A binder for this site on the DUF1653 domain-containing protein from Acinetobacter faced a problem of mixed chemistry. The target's strands and an adjoining loop presented nonpolar surfaces, which are favorably buried, beside carboxylates and backbone groups, which need polar partners once water is displaced. A helical minibinder of 74 residues had to accommodate both. All structures and binding effects described here were computed, and none was measured.

Target sequence: MIEVSLVEFEQGAEKPLYAHQFETHPRIGEWLVLANDRAYQVLMIVHYESPEAGTVVYVKYLGNILDCIDRLGTGSAF

Starting binder: SREALRAAYEELLRELQEGAPEAARAAQRYYEAFRAGGLSGEQAIEKFQELAGKNPKYHLLISRVLLAIRDLMQ

Backbone model:
């Protein structure tokens, strides 16, 4: 398990969420689904030298996961 | 659990007192107010989120406190 700090980037502002456990290192572009079907995409991963800061994973909210899947299913180019 | 919150808070406070004493005082106020019932869990989360934004060198330690507060609110 790999512990990171999740930070949402919303409207140009950072919104710290909470510590989160990954089984493997997250990758940029990877999607994750948190509580209430909220889908996020990993934008940036920062490994601070200091253990107090640790690894910070910046995410953006994409919407409800079911809506996101529906958009993908249209076959449209993104 | 309350014990998980205390452990996360004490580690954060220890590091803040050494490297960011003004942030340490803020963390103490927020934690004590939450424990005394002066802040709701939602209010405490907002305060520690503000602390994290102002203190990026402590992101992980503060995010552990955020997780512990969230878990108490379940």
């Amino acid at each position: 398990m790999i512990e990171v700090s999740l930070v949402e980037f919303e409207q140009g502002a950072e919104k710290p969420l909470y510590a989160h456990q990954f089984e493997t290192h997250p990758r940029i572009g990877e999607w994750l689904v948190l509580a209430n079907d909220r889908a996020y995409q990993v934008l940036m991963i920062v490994h601070y030298e200091s253990p107090e800061a640790g690894t910070v994973v910046y995410v953006k909210y994409l919407g409800n996961i079911l809506d996101c899947i529906d958009r993908l299913g249209t076959g449209s180019a993104f | 659990s309350r014990e998980a919150l205390r452990a996360a808070y004490e580690e954060l406070l220890r590091e803040l007192q050494e490297g960011a004493p003004e942030a340490a005082r803020a963390a103490q106020r927020y934690y004590e107010a939450f424990r005394a019932g002066g802040l709701s869990g939602e209010q405490a989360i907002e305060k520690f989120q503000e602390l994290a934004g102002k203190n990026p060198k402590y992101h992980l330690l503060i995010s552990r406190v955020l997780l512990a507060i969230r878990d108490l609110m379940q």

In the starting model, the binder's fourth helix supplied most of the interface. Its Leu60 and Leu61 made backbone hydrogen bonds to the target loop around Glu52, its Ser63 did the same with target Ala19, and its Arg64 paired with target Glu3. Farther along, binder Leu66, Leu67 and Arg70 gathered around target Tyr18, while the third helix lay against target Pro16. Each variant was made from, and compared with, the working design, meaning the best one so far.

In the presence of L60F/R64F, predicted binding to the target appeared diminished. Binder Leu60 had fitted against target Glu3, Ala53 and Gly54, and Arg64 had formed the salt bridge to Glu3. The variant could not be placed reliably. Phenylalanine adds bulk at the first position and removes the charge at the second, and either change could have been responsible.

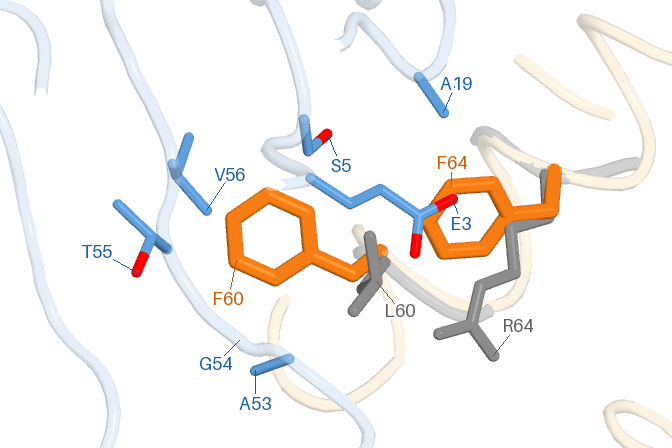
L60F/R64F laid onto the earlier design's pose, with old side chains in gray, new ones in orange and target residues, including Glu3, Ala53 and Gly54, in blue. Throughout, dashed lines are the polar contacts of just the one model drawn; a bond that most other predictions lack is treated as absent in the text.

K57R left the design an equally good binder by prediction and was not retained. This residue, in the loop before the fourth helix, bonded to the backbone of target Ala53 through its own backbone, which arginine did just as lysine had.

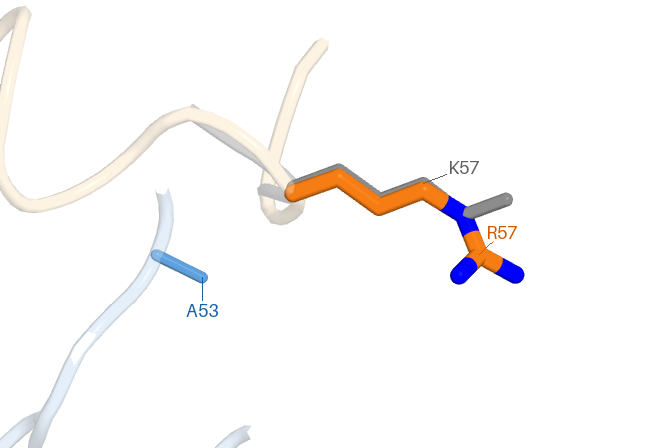
K57R beside target Ala53.

Consider E15D/L60F, which tended to worsen computed binding. Glu15, in the binder's first helix, had sat against the like-charged target Glu52, and aspartate shortened the side chain while keeping that charge. No dependable pose emerged. Phenylalanine at position 60 was again a suspect, although its effect was not isolated.

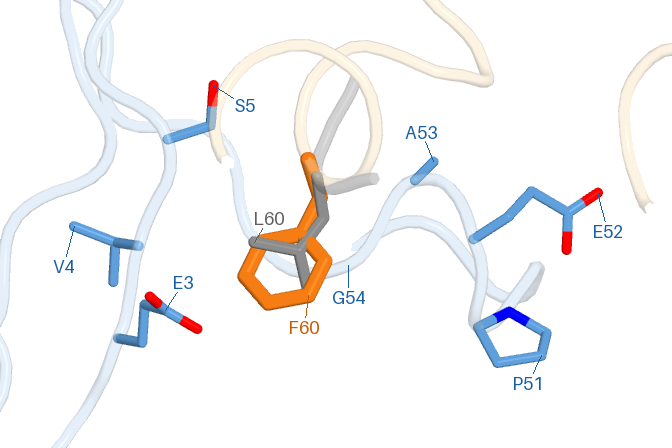
L60F among target Glu3, Val4, Ser5 and the loop from Pro51 to Gly54.

With L60F/L66A, modelled binding appeared diminished. Binder Leu66 had covered target Pro16, Leu17 and Tyr18, a stretch that alanine is too short to span. Lost packing there, crowding at position 60, or both may have mattered, but the variant's position on the target was too uncertain to tell.

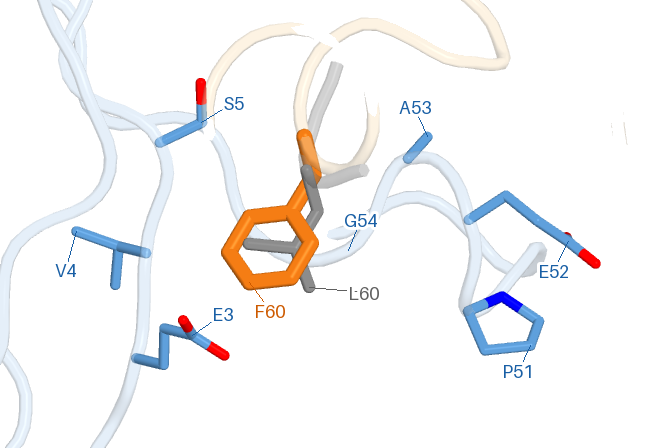
L60F laid onto the earlier design's pose, near target Glu3, Ser5, Glu52 and Ala53.

R64L/L67Y left the design a weaker predicted binder. Leucine could not reproduce the salt bridge from binder Arg64 to target Glu3, and tyrosine put a large ring where binder Leu67 had met target Tyr18 and Ala19. No trustworthy complex was obtained, and the two effects could not be separated.

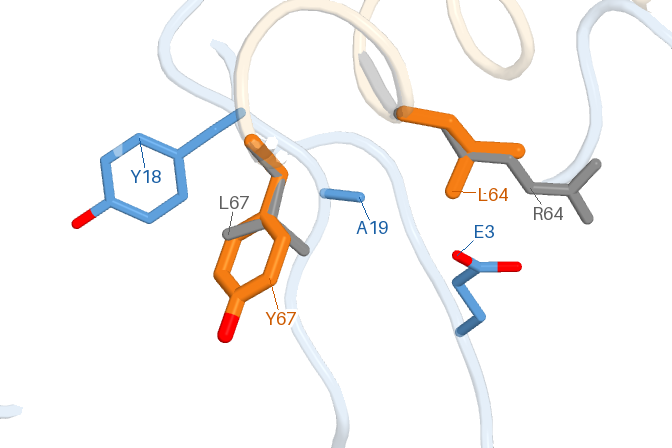
R64L/L67Y superimposed on the earlier design's pose, with target Glu3, Tyr18 and Ala19.

Next came L60I, which tended to leave predicted binding alone. Isoleucine kept the backbone hydrogen bonds to target Glu52 and Ala53 and the packing against Glu3 and Ala53, trading contact with Gly54 for Val4, Ser5 and Glu52. Binder His59 also reached target Ala53. The position evidently accepted another aliphatic residue of the same size, but the working design kept leucine.

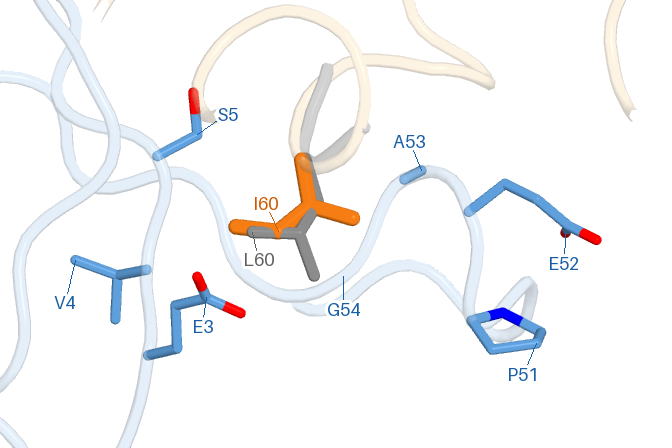
L60I with target Glu3, Val4, Ser5, Glu52 and Ala53.

In the presence of L66I, computed binding appeared unaffected. Isoleucine still lay against target Leu17 and Tyr18 but no longer reached Pro16, suggesting that this last contact contributed little. The replacement was not carried forward.

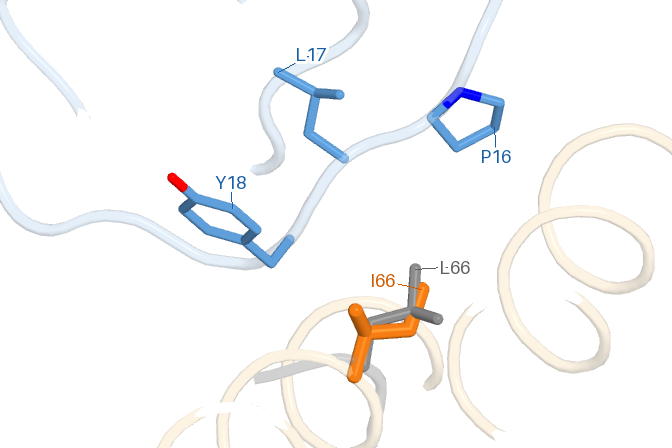
L66I alongside target Pro16, Leu17 and Tyr18.

E15D/Y58E made for a weaker binder in the prediction. Binder Glu15 and the binder's loop residue Tyr58 had both rested against target Glu52. The variant, which had no well-defined pose, kept one acid there and exchanged an aromatic ring for another acid, so charge repulsion was a plausible cause.

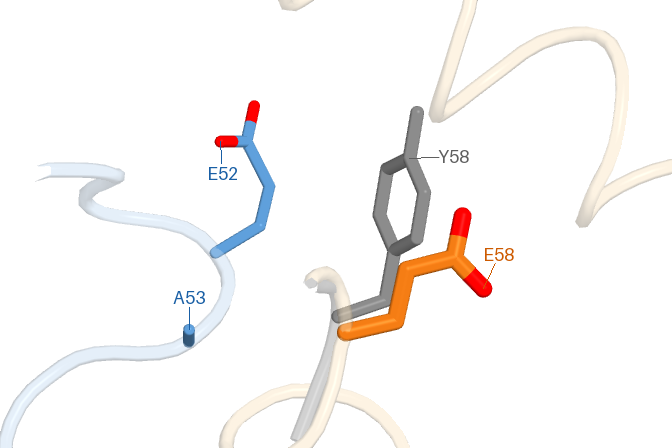
Y58E near target Glu52 and Ala53.

Consider Y58F/R70E, which tended to worsen modelled binding. Phenylalanine preserved the ring that had touched target Glu52, removing only its hydroxyl, whereas glutamate shortened the side chain that had lain on target Tyr18 and reversed its charge. The latter was the more drastic replacement, but with both made together and no reliable structure, neither could be singled out.

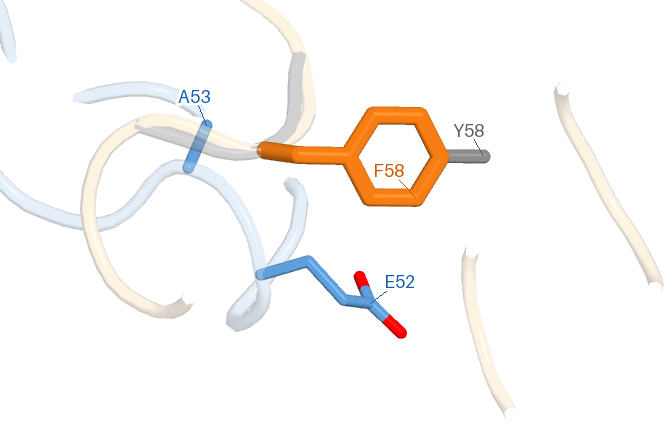
Y58F near target Glu52 and Ala53.

In the presence of G53L, predicted binding appeared greatly enhanced. Gly53, in the binder's third helix, had only grazed target Pro16, whereas leucine packed against both Pro16 and Glu14. Binder Leu60 also gained contact with target Val4. The new side chain probably filled vacant space at the interface, and leucine's greater preference for helices may have helped. This variant became the working design.

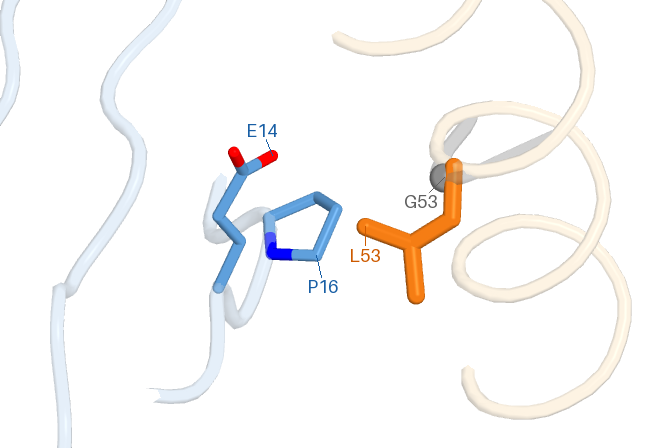
G53L with target Glu14 and Pro16.

A52W/R64W left the design a far weaker predicted binder. Binder Ala52 had set its small methyl group against target Pro16, and Arg64 had paired with target Glu3. No credible pose was found. Crowding by the indole rings and loss of the salt bridge were both reasonable explanations.

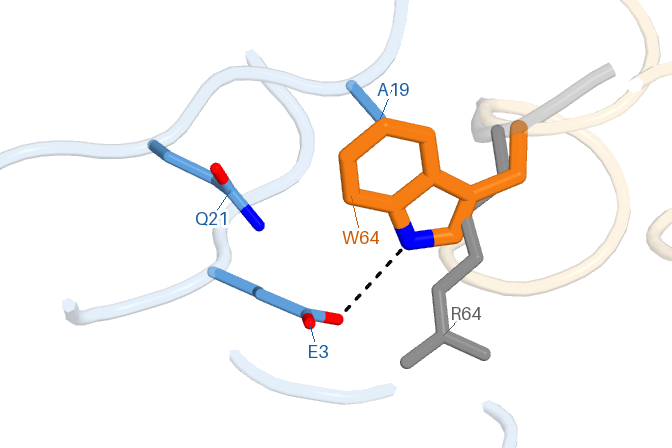
R64W with target Glu3, Ala19 and Gln21.

Then came P56R/R70H, which tended to improve computed binding. In the binder's loop, Pro56 had scarcely reached target Ala53, while arginine formed a salt bridge with target Glu14. Histidine at position 70 maintained the packing on target Tyr18, and target Ser5 gained hydrogen bonds with binder Ser63 and the backbone of binder His59. The new charge pair was an attractive explanation, though it was not tested alone. Both replacements entered the working design.

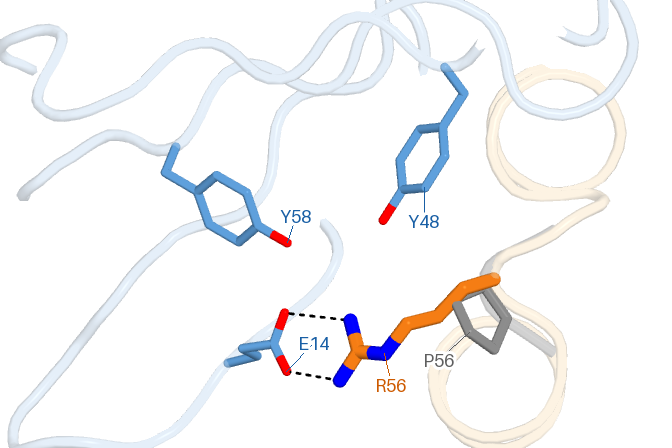
P56R with the target's Glu14, Tyr48 and Tyr58.

With L67V, modelled binding appeared diminished. The shorter valine still touched target Tyr18 but lost Ala19, and neighboring binder Leu66 lost target Leu17. Position 67 seemed to need more reach than valine offered.

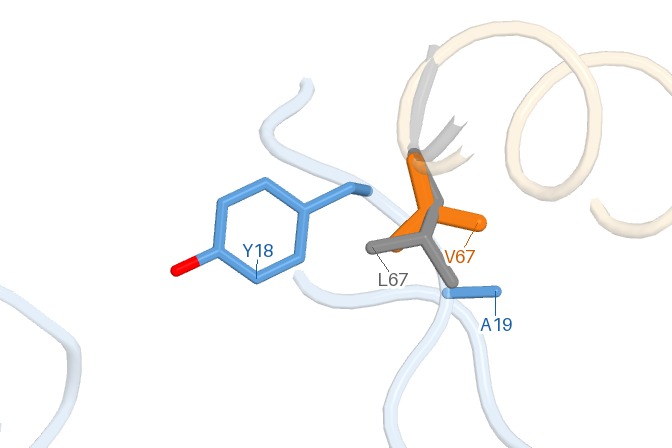
L67V beside target Tyr18 and Ala19.

L67R left the design about as good a binder as before, by prediction. Arginine kept the contact with target Tyr18 and, in place of packing on Ala19, hydrogen-bonded to that residue's backbone and to target His20. These bonds may have only repaid the lost packing and the cost of partly desolvating a charge. Leucine stayed in the working design.

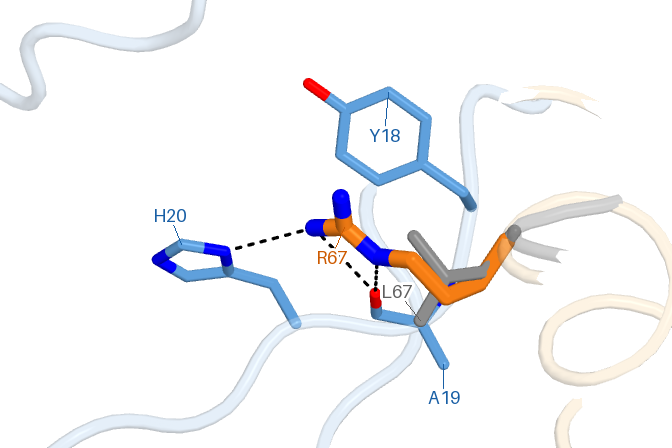
L67R with target Tyr18, Ala19 and His20.

Consider L66W, which worsened predicted binding sharply. In the working design, binder Leu66 lay against target Leu17 and Tyr18, but the tryptophan variant had no convincing placement. Since isoleucine had been tolerated, the likely difficulty was a ring system too large for the space between helix and strand.

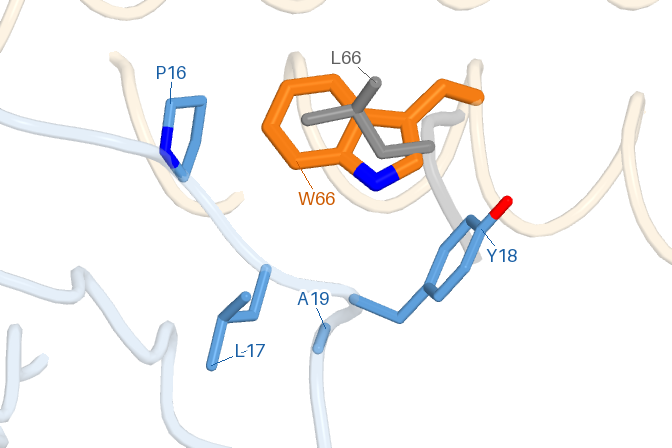
L66W alongside the target strand from Pro16 to Ala19.

In the presence of Q49A, computed binding appeared diminished. Gln49, in the binder's third helix, had hydrogen-bonded to the backbone of target Pro16, and alanine retained only the packing. Binder Ala52 also lost contact with Pro16, binder His59 its bond to target Ser5, and binder Leu60 its contact with target Val4. The glutamine amide may therefore have helped to seat the whole binder.

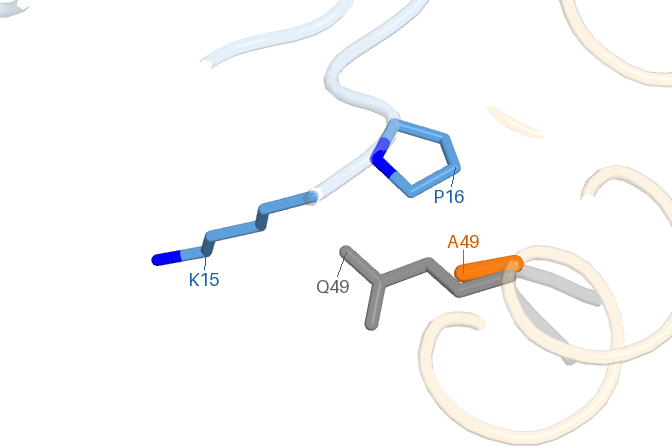
Q49A near the target's Lys15 and Pro16.

R64N left the design a weaker binder in the model. Asparagine offered target Glu3 a neutral hydrogen bond in place of a salt bridge and packing. The binder's Tyr58, His59 and Leu66 also lost contacts with target Glu52, Ser5 and Leu17, respectively. This single replacement suggested that arginine's charge, length or both mattered, in keeping with the earlier paired replacements that removed it.

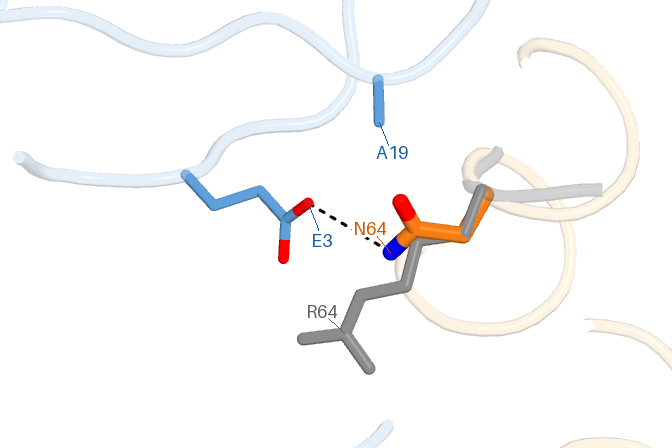
R64N with target Glu3 and Ala19.

Consider E15K/H59I, which tended to improve predicted binding. Lysine turned the like-charge encounter with target Glu52 into a salt bridge. Isoleucine at position 59 packed on target Ala53, giving up the contact with Val56 and the backbone bond to Ser5, while binder Leu60 lost its backbone bond to target Ala53 and its contact with Gly54. The charge reversal plausibly outweighed these losses, although isoleucine's share was unknown. Both replacements were kept.

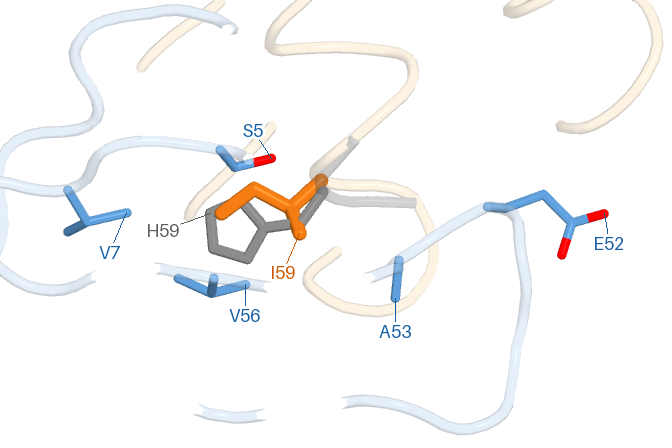
H59I among target Ser5, Val7, Glu52, Ala53 and Val56.

The best design overall thus carried E15K/G53L/P56R/H59I/R70H. Its interface was modelled with confidence, and its predicted binding was far better than that of the starting binder.

Final binder: SREALRAAYEELLRKLQEGAPEAARAAQRYYEAFRAGGLSGEQAIEKFQELALKNRKYILLISRVLLAIHDLMQ

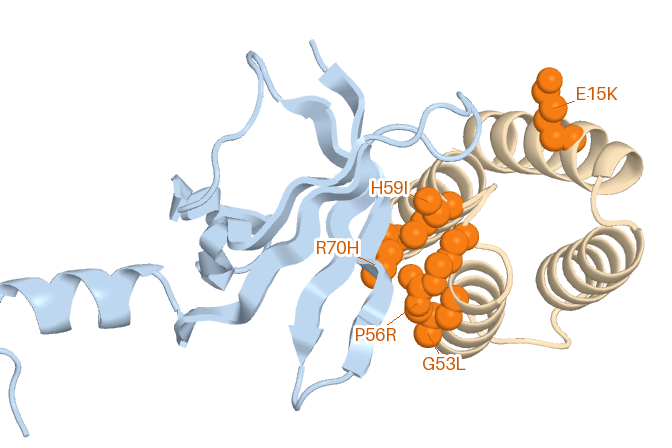
The whole final complex, with the target in pale blue, the binder in pale orange and side chains that differ from the start as orange spheres.

For this target, the predictions favored a core of medium-sized aliphatic side chains: leucine at binder position 53 against target Glu14 and Pro16, and leucine or isoleucine at position 60 against target Glu3 and Ala53 and at position 66 against target Leu17 and Tyr18. Position 67 needed to reach both target Tyr18 and Ala19, as leucine and arginine did. Around this core, the preferred design met the target's acids with positive charges, pairing binder Arg64 with Glu3, Arg56 with Glu14 and Lys15 with Glu52, although the last two were introduced only alongside other replacements. It also kept hydrogen bonds to the target backbone from the Gln49 side chain and from the binder's main chain at positions 57, 60, 61 and 63.

The predictions disfavored shortening binder Gln49, Arg64 or Leu67, and strongly disfavored tryptophan at position 66. On the less certain evidence of paired replacements, they also argued against aromatic rings at binder positions 52, 60, 64 and 67, and against new acids at positions 58 and 70.